The target was RNA polymerase subunit sigma-70 from an unclassified Streptomyces, possibly just one domain of it.

Target sequence: MATGDDDGLLAVLDPDVMARSGAAVTTGAAAVARGASSYAHLAAAARPALVDGATGLVVLVDGRVERALAFTFVGGGRIALIDVTSDPGRLSQLNVTLPWFRN

Starting nanobody, numbered sequentially rather than by an antibody scheme: QVQLQESGGGLVQAGSSLRLACAATGSIKNINEMGWYRQAPGKQRGMVAIINSVGDTKYADSVKGRFTISRDNAKNTVYLQMNSLKPEDTATYYCHALKLGYGRGSKGSQDYWGQGTQVTVSS

Folding the sequences together gives this model.
Amino acid sequence: MATGDDDGLLAVLDPDVMARSGAAVTTGAAAVARGASSYAHLAAAARPALVDGATGLVVLVDGRVERALAFTFVGGGRIALIDVTSDPGRLSQLNVTLPWFRN
Amino acid sequence: QVQLQESGGGLVQAGSSLRLACAATGSIKNINEMGWYRQAPGKQRGMVAIINSVGDTKYADSVKGRFTISRDNAKNTVYLQMNSLKPEDTATYYCHALKLGYGRGSKGSQDYWGQGTQVTVSS
């Protein structure tokens, strides 16, 4: 992510946003934004996607979904919940919808 | 793991229409693209029409305006409506599906093919 991406992410997160990854939960926009910054190296592989019908992102490497984020929104279009899936068994159970990703 | 079954081929006269169907069964979760390719004797298999999971389509120039691809997600089936058929459309038509891979250690995306259905267009 470019310099200042934390400020942009804070603008779209609800102040009480939760990010869930398995049993781990991070609460609050600042804490969620700091956690997201540690994954900035994956931004080039991130693709918009529907994840079980929800607006989200996937990290796609050589046609493999290696991480999926599903967003839940509250009023005003702010993100209130981010469900993160990275376990291969759980990933294989998701329905992921992408536009063209090969060619 | 994914089985693709084509139907609807046959022998028709030039100017006629045919509708091909391809039903996908098995491990069909996260098939992200389906479509039709064709191969005439002595030629390489070529794309005819493809549709992705968001409904966008692509067509070979030779079939634009005559062929229409569509998808019924409830039935996991894609269709190819072929109008104004010409002798040069004669080929074996193969259904194709592109499935995403999952997690590190798996294969990447996987291609699946049907056994093909013959379309023969006489002049």
């Amino acid at each position: 992510m470019a310099t200042g991406d934390d400020d942009g992410l804070l603008a779209v997160l609800d102040p009480d946003v939760m990010a869930r990854s398995g049993a781990a939960v991070t609460t609050g926009a600042a804490a969620v934004a700091r956690g997201a910054s540690s994954y900035a190296h994956l931004a080039a592989a991130a693709r918009p996607a529907l994840v079980d019908g929800a607006t989200g992102l996937v990290v796609l490497v050589d046609g493999r979904v290696e991480r999926a984020l599903a967003f839940t929104f509250v009023g005003g279009g702010r993100i209130a919940l981010i469900d993160v899936t990275s376990d291969p068994g759980r990933l294989s159970q998701l329905n992921v919808t992408l536009p063209w990703f090969r060619n | 793991q994914v089985q693709l079954q084509e139907s609807g081929g046959g022998l028709v006269q030039a100017g006629s229409s045919l509708r091909l169907a391809c039903a996908a069964t098995g491990s069909i979760k996260n098939i992200n693209e389906m479509g039709w390719y064709r191969q005439a004797p002595g030629k390489q298999r070529g794309m005819v029409a493809i549709i992705n999971s968001v409904g966008d389509t692509k067509y070979a120039d030779s079939v634009k305006g005559r062929f229409t691809i569509s998808r019924d997600n409830a039935k996991n089936t894609v269709y190819l409506q072929m109008n104004s058929l010409k002798p040069e459309d004669t080929a074996t038509y193969y259904c194709h599906a592109l499935k995403l891979g999952y997690g590190r250690g798996s294969k990447g995306s996987q291609d699946y093919w049907g056994q093909g259905t013959q379309v023969t267009v006489s002049s």

All structures and binding effects described here came from computation, and none was measured.

The first mutant carried D111N, in the binder's CDR3, where the aspartate had formed a salt bridge with the target's R102. It was flagged as probably looser than the starting design, which remained the baseline. No reliable bound structure emerged. Asparagine keeps roughly the shape of aspartate but lacks its charge, so the charge pairing was the likely loss.

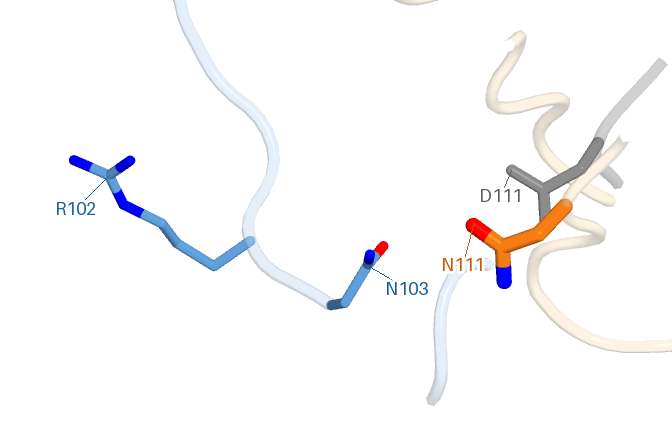
D111N near the target's R102 and N103, with the old side chain gray, the new one orange and target residues blue. Throughout, dashed lines are the polar contacts of just the one model drawn; the description keeps to bonds found in a majority of the models.

L100F came together with D111I. The binder's L100, also in CDR3, had rested against a hydrophobic patch made of the target's V65, V96, L98 and F101. In this mutant, predicted binding was weaker than in the baseline, and the complex could not be modelled with confidence. Removing the aspartate could have been enough, so little was learned about phenylalanine at 100.

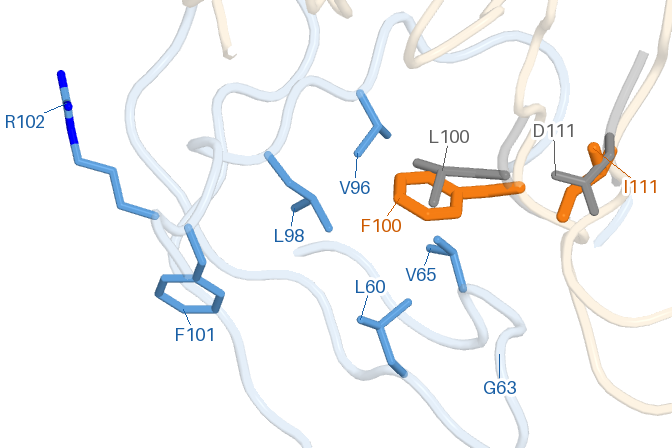
L100F and D111I beside the target's V65, V96, L98, F101 and R102.

S53Y and S106Y put tyrosines into CDR2 and CDR3. S53 had touched the target's T97 and hydrogen-bonded to its L98 backbone, while S106 only grazed the target's R64. Swapping in both was predicted to leave a weaker binder, with no dependable placement. Either ring may have been hard to accommodate.

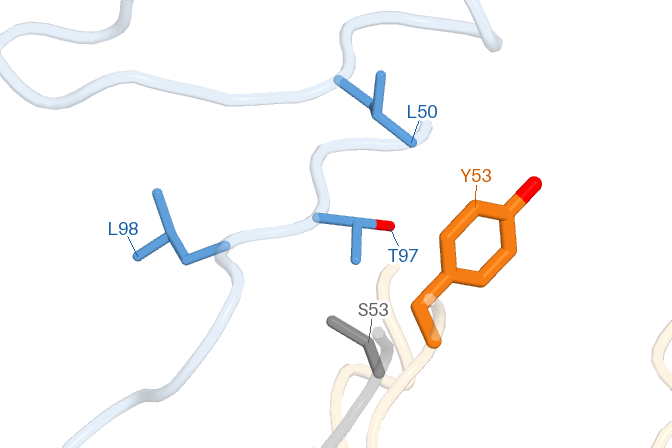
S53Y next to the target's T97 and L98.

K107R altered a CDR3 lysine that just brushed the target's R64, and D111S replaced the salt-bridge partner of its R102. Of the baseline and this mutant, the better predicted binder was the baseline. The mutant's position on the target was uncertain. Serine, like asparagine and isoleucine, supplied no negative charge, which probably mattered more than exchanging one basic residue for another.

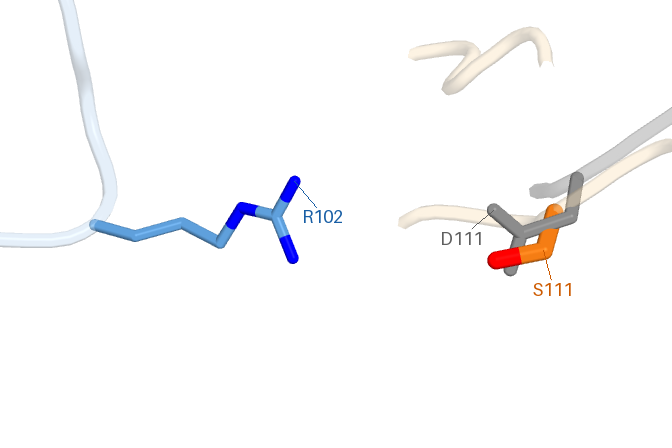
D111S and the target's R102.

N32K was paired with G108A. In CDR1, N32 had hydrogen-bonded to the backbone of the target's L98 and P99 and lain against its L98 and F101. G108, in CDR3, had only skimmed the target's D62, G63 and R64. The pair was flagged as probably looser than the baseline and gave no trustworthy complex. Lysine lacks an amide's ability to both donate and accept hydrogen bonds, a plausible cost, although the alanine could have contributed.

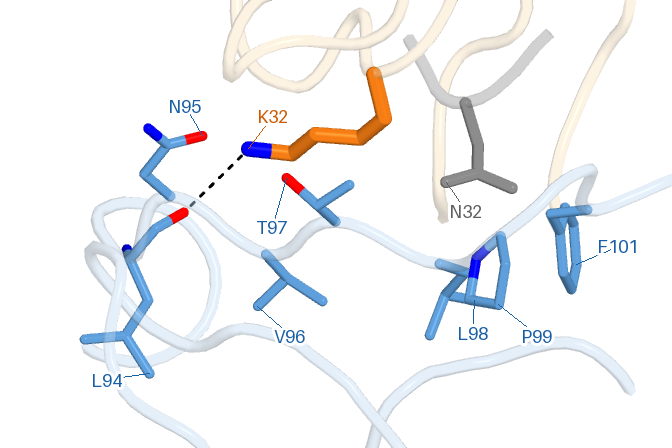
N32K along the target's L94 to P99, with its F101 also drawn.

G101I and S106W both added bulk to CDR3. G101 had made backbone-to-backbone hydrogen bonds with the target's G63 and V65, whereas S106 had scarcely reached its R64. Modelled binding was weaker than in the baseline, and no convincing arrangement was found. A branched side chain may have obstructed the close backbone approach, but the tryptophan's part could not be separated.

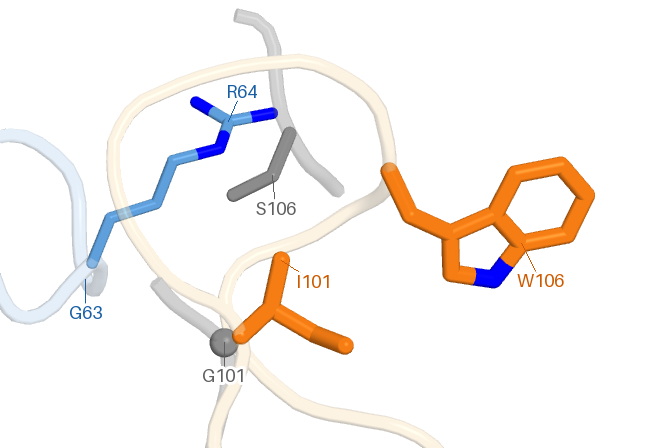
G101I and S106W near the target's G63 and R64.

N30E and V54T came next. N30, in CDR1, had hydrogen-bonded to the backbone of the target's L94 and V96, and V54, in CDR2, had leaned on its P99. The swaps were predicted to leave an equally good binder, so the baseline stayed. E30 made only a glancing contact with the target's S92, while T54 settled against its T97 and L98. The binder's K29 moved its hydrogen bond from the target's Q93 to L94, the binder's Y102 reached the target's V96, and N32 lost its bond to the target's L98. Gains and losses may have cancelled.

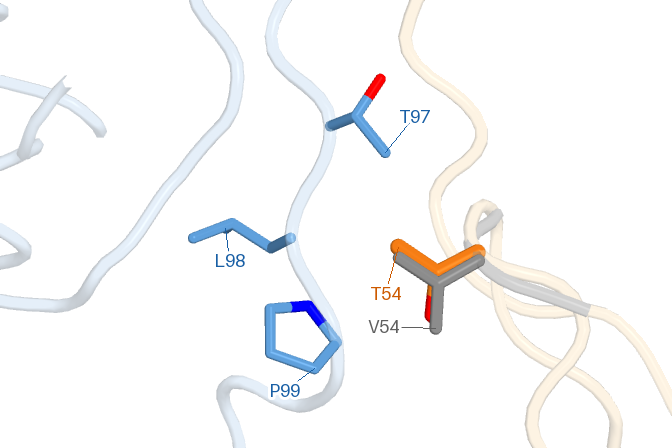
V54T beside the target's T97, L98 and P99.

E33M replaced a CDR1 glutamate lying against the target's W100, and V54L enlarged the valine on its P99. Between this mutant and the baseline, the prediction favored the baseline. With no reliable structure, the cause remained open, but making these side chains more hydrophobic had brought no evident benefit.

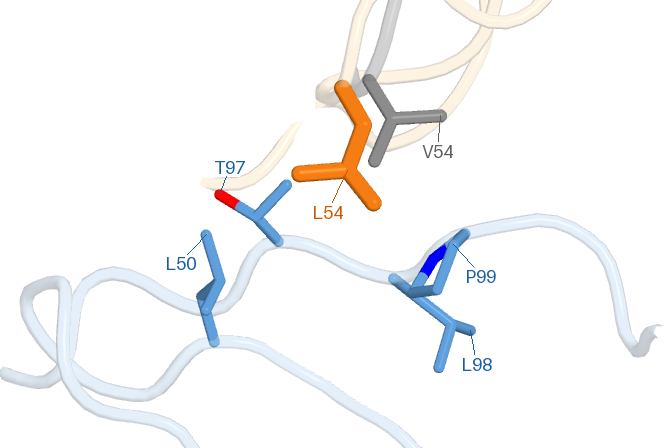
V54L with the target's T97, L98 and P99.

N32Q, on its own, lengthened the amide that had bonded to the backbone of the target's L98 and P99. It was flagged as probably far tighter than the baseline and became the new baseline. Q32 hydrogen-bonded to the backbone of the target's V96 and L98 and still touched its F101. The binder's S53 lost its hold on the target's T97 and L98, and K29 left the target's L94. The extra methylene probably let the amide meet the exposed backbone with better geometry, while keeping the chemistry that lysine had lacked.

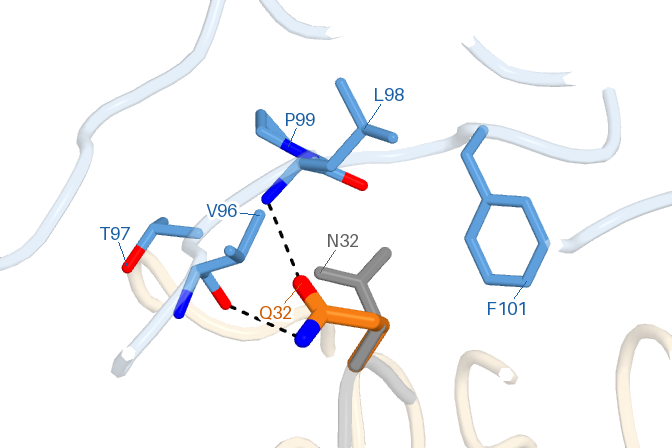
N32Q against the target's V96 to P99 and F101.

S109I changed a CDR3 serine that had touched the target's F101, hydrogen-bonded to its R102 and paired backbones with its D62. In this mutant, predicted binding was far weaker than in the baseline, and the binder could not be placed reliably. Isoleucine has no hydroxyl and is much bulkier, so lost hydrogen bonding and crowding were both plausible causes.

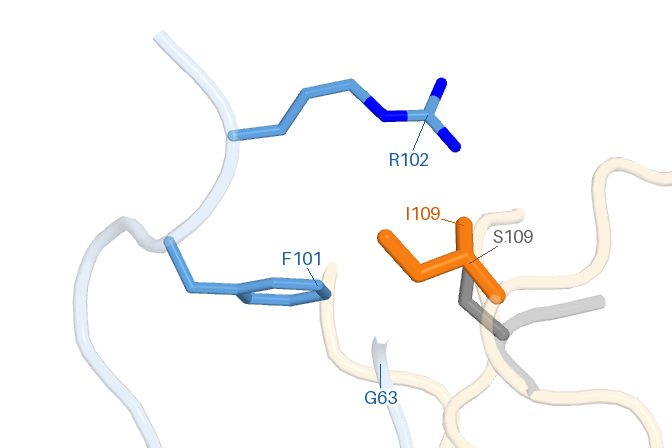
S109I near the target's G63, F101 and R102.

S53K was combined with L100M. S53 by then only skirted the target's T97 to P99, while L100 still sat on the hydrophobic patch. Swapping in the pair gave an equally good predicted binder, and neither change was kept. K53 hydrogen-bonded to the target's N95 and V96 backbone and touched its T97. M100 kept the leucine's partners and added the target's L60. The cost of ordering two flexible side chains may have offset the added contacts.

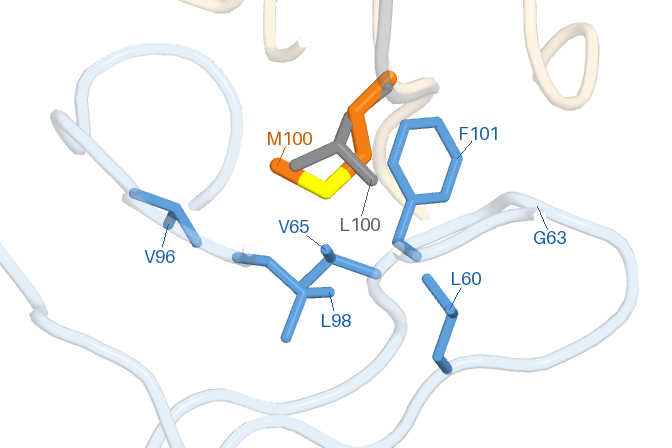
L100M among the target's L60, G63, V65, V96, L98 and F101.

I50M and L98F altered the binder's CDR2 and CDR3. I50 had lain against the target's W100, and the binder's L98 against the target's F101 and R102. Of the two designs, the baseline was by far the better predicted binder. The mutant yielded no credible complex, leaving it unclear whether the flexible methionine, the larger ring or their combination was responsible.

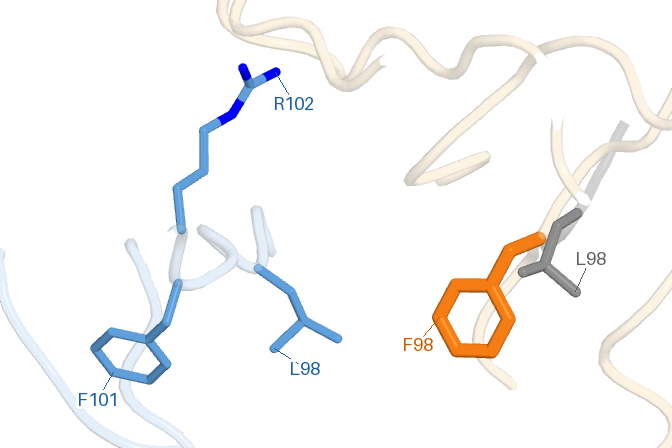
The binder's L98F near the target's L98, F101 and R102.

L98F then appeared with G108D, which replaced the glycine at the fringe of the target's D62 to R64. This mutant was flagged as probably tighter than the baseline, and both changes were carried forward. F98 lay against the target's R102, as aromatic rings often do with arginine, and the backbone of D108 hydrogen-bonded to the target's R64. The binder's E33 left the target's W100 for its F101 and R102 backbone, while Q32 traded contact with the target's F101 for its L98. Neither change could take sole credit, but phenylalanine was evidently acceptable here, which cast suspicion on I50M in the previous pairing.

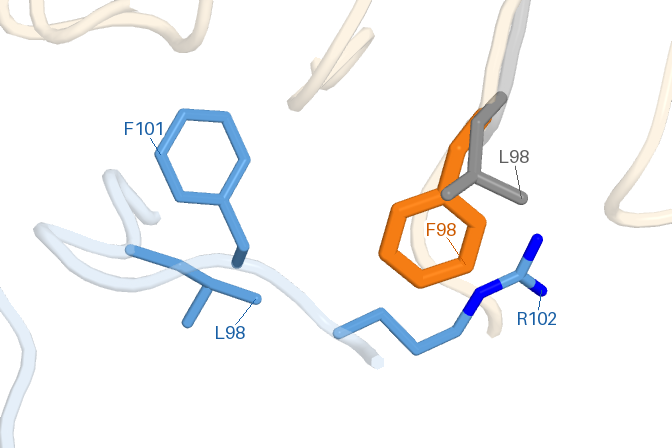
The binder's L98F with the target's L98, F101 and R102.

S53E was tried with G103F. S53 had only brushed the target's T97, and G103, in CDR3, had paired backbones with its V65. Modelled binding was stronger than in the baseline, and this mutant took its place. E53 remained marginal, whereas F103 kept the backbone bond and spread its ring over the target's V61, R64 and E66. A few contacts lapsed, including one from the backbone of the binder's R104 to the target's E66. The added packing was the likelier source of the gain, though G103F was never tested alone.

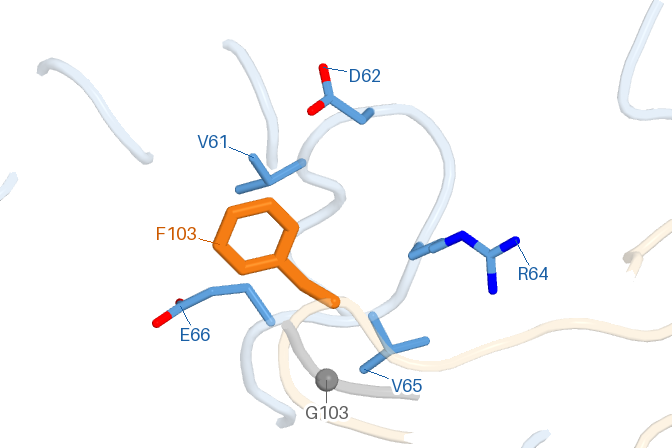
G103F over the target's V61 to E66.

E33Q and F98E moved a negative charge from CDR1 to CDR3. E33 had touched the target's F101 and bonded to its R102 backbone, and F98 had rested on that arginine. The swaps were predicted to leave a far weaker binder. E98 formed a salt bridge with the target's R102 and touched its F101, but Q33 lost its backbone bond and shifted to the target's W100. The binder's I50 also went from the target's F101 to W100, and K58 lost its bond to the target's N103 backbone. The new salt bridge apparently could not repay this rearrangement.

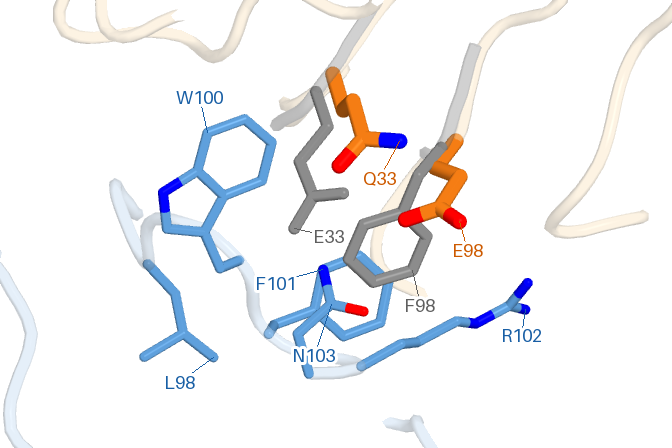
E33Q and F98E beside the target's W100 to N103.

G101S and R104L both lay in CDR3, where G101 had paired backbones with the target's V65 and R104 had formed a salt bridge with its E66. Of this mutant and the baseline, the prediction strongly favored the baseline. S101 kept the backbone bond and added a hydrogen bond to the target's R64, but L104 left its E66 and hardly reached its P88. The binder's E33 also lost its backbone bond. The missing salt bridge was a likely cause, although a penalty for replacing the glycine remained possible.

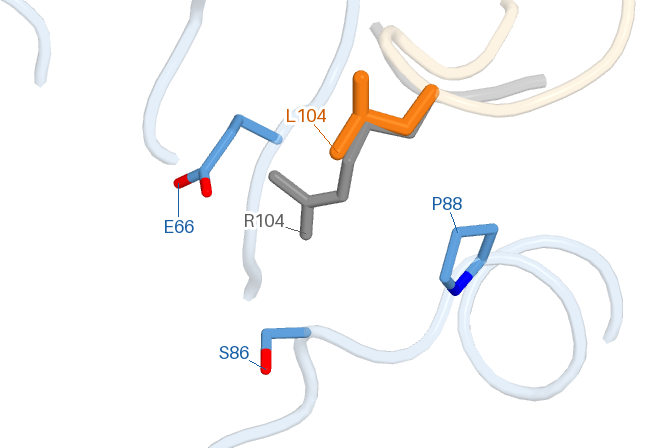
R104L with the target's E66, S86 and P88.

E33N shortened and neutralized the glutamate that had touched the target's F101 and bonded to its R102 backbone. It was flagged as probably far looser than the baseline. N33 still touched the target's F101 but lost the hydrogen bond. The binder's K58 also released the target's N103, and R104 lost its salt bridge, despite new contacts from E53 to the target's T97. Glutamate's reach and charge probably helped organize the wider interface, consistent with the poorer mutants carrying methionine or glutamine here.

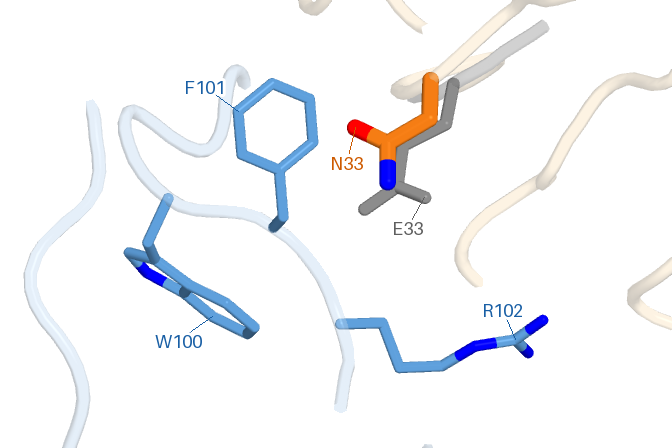
E33N near the target's W100, F101 and R102.

The best design carried N32Q, S53E, L98F, G103F and G108D. It was predicted to bind far better than the start, with a confidently modelled interface.

Final sequence: QVQLQESGGGLVQAGSSLRLACAATGSIKNIQEMGWYRQAPGKQRGMVAIINEVGDTKYADSVKGRFTISRDNAKNTVYLQMNSLKPEDTATYYCHAFKLGYFRGSKDSQDYWGQGTQVTVSS

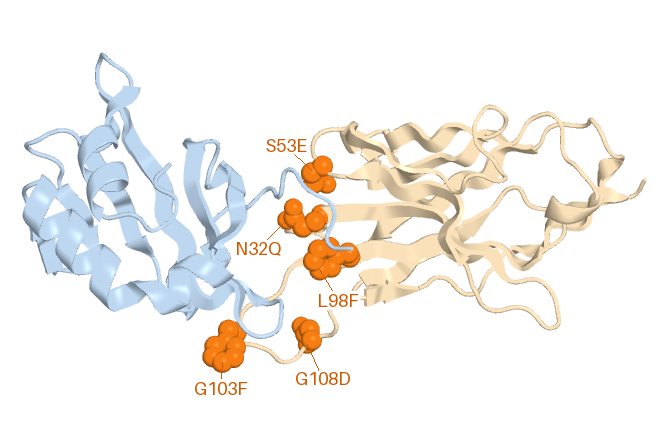
The final complex, with the target pale blue, the binder pale orange and the side chains that differ from the start as orange spheres.

On this target, the predictions favored a binder that engaged exposed backbone in two places. Glutamine at binder position 32, the clearest single gain, bonded to the target's V96 and L98, while binder positions 101 and 103 paired with its V65. Hydrophobic packing supported these bonds, with leucine or perhaps methionine at 100, tyrosine at 102 against the target's V65, L91 and S92, and probably an aromatic ring at 103. The binder's E33, I50, N52, D56 and K58 gathered around the target's F101.

The predictions also favored aspartate at binder position 111 and phenylalanine at 98 for the target's R102, glutamate at 33 for that residue's backbone, and arginine at 104 for the target's E66. The clearest things to avoid were neutralizing the binder's D111 or E33 and putting a bulky hydrophobe in place of its S109. Lysine at 32, methionine at 50 and replacements for G101 were suspect too, though tested only in pairs. Extra contacts alone did not ensure better predicted binding, especially when established polar ones were lost.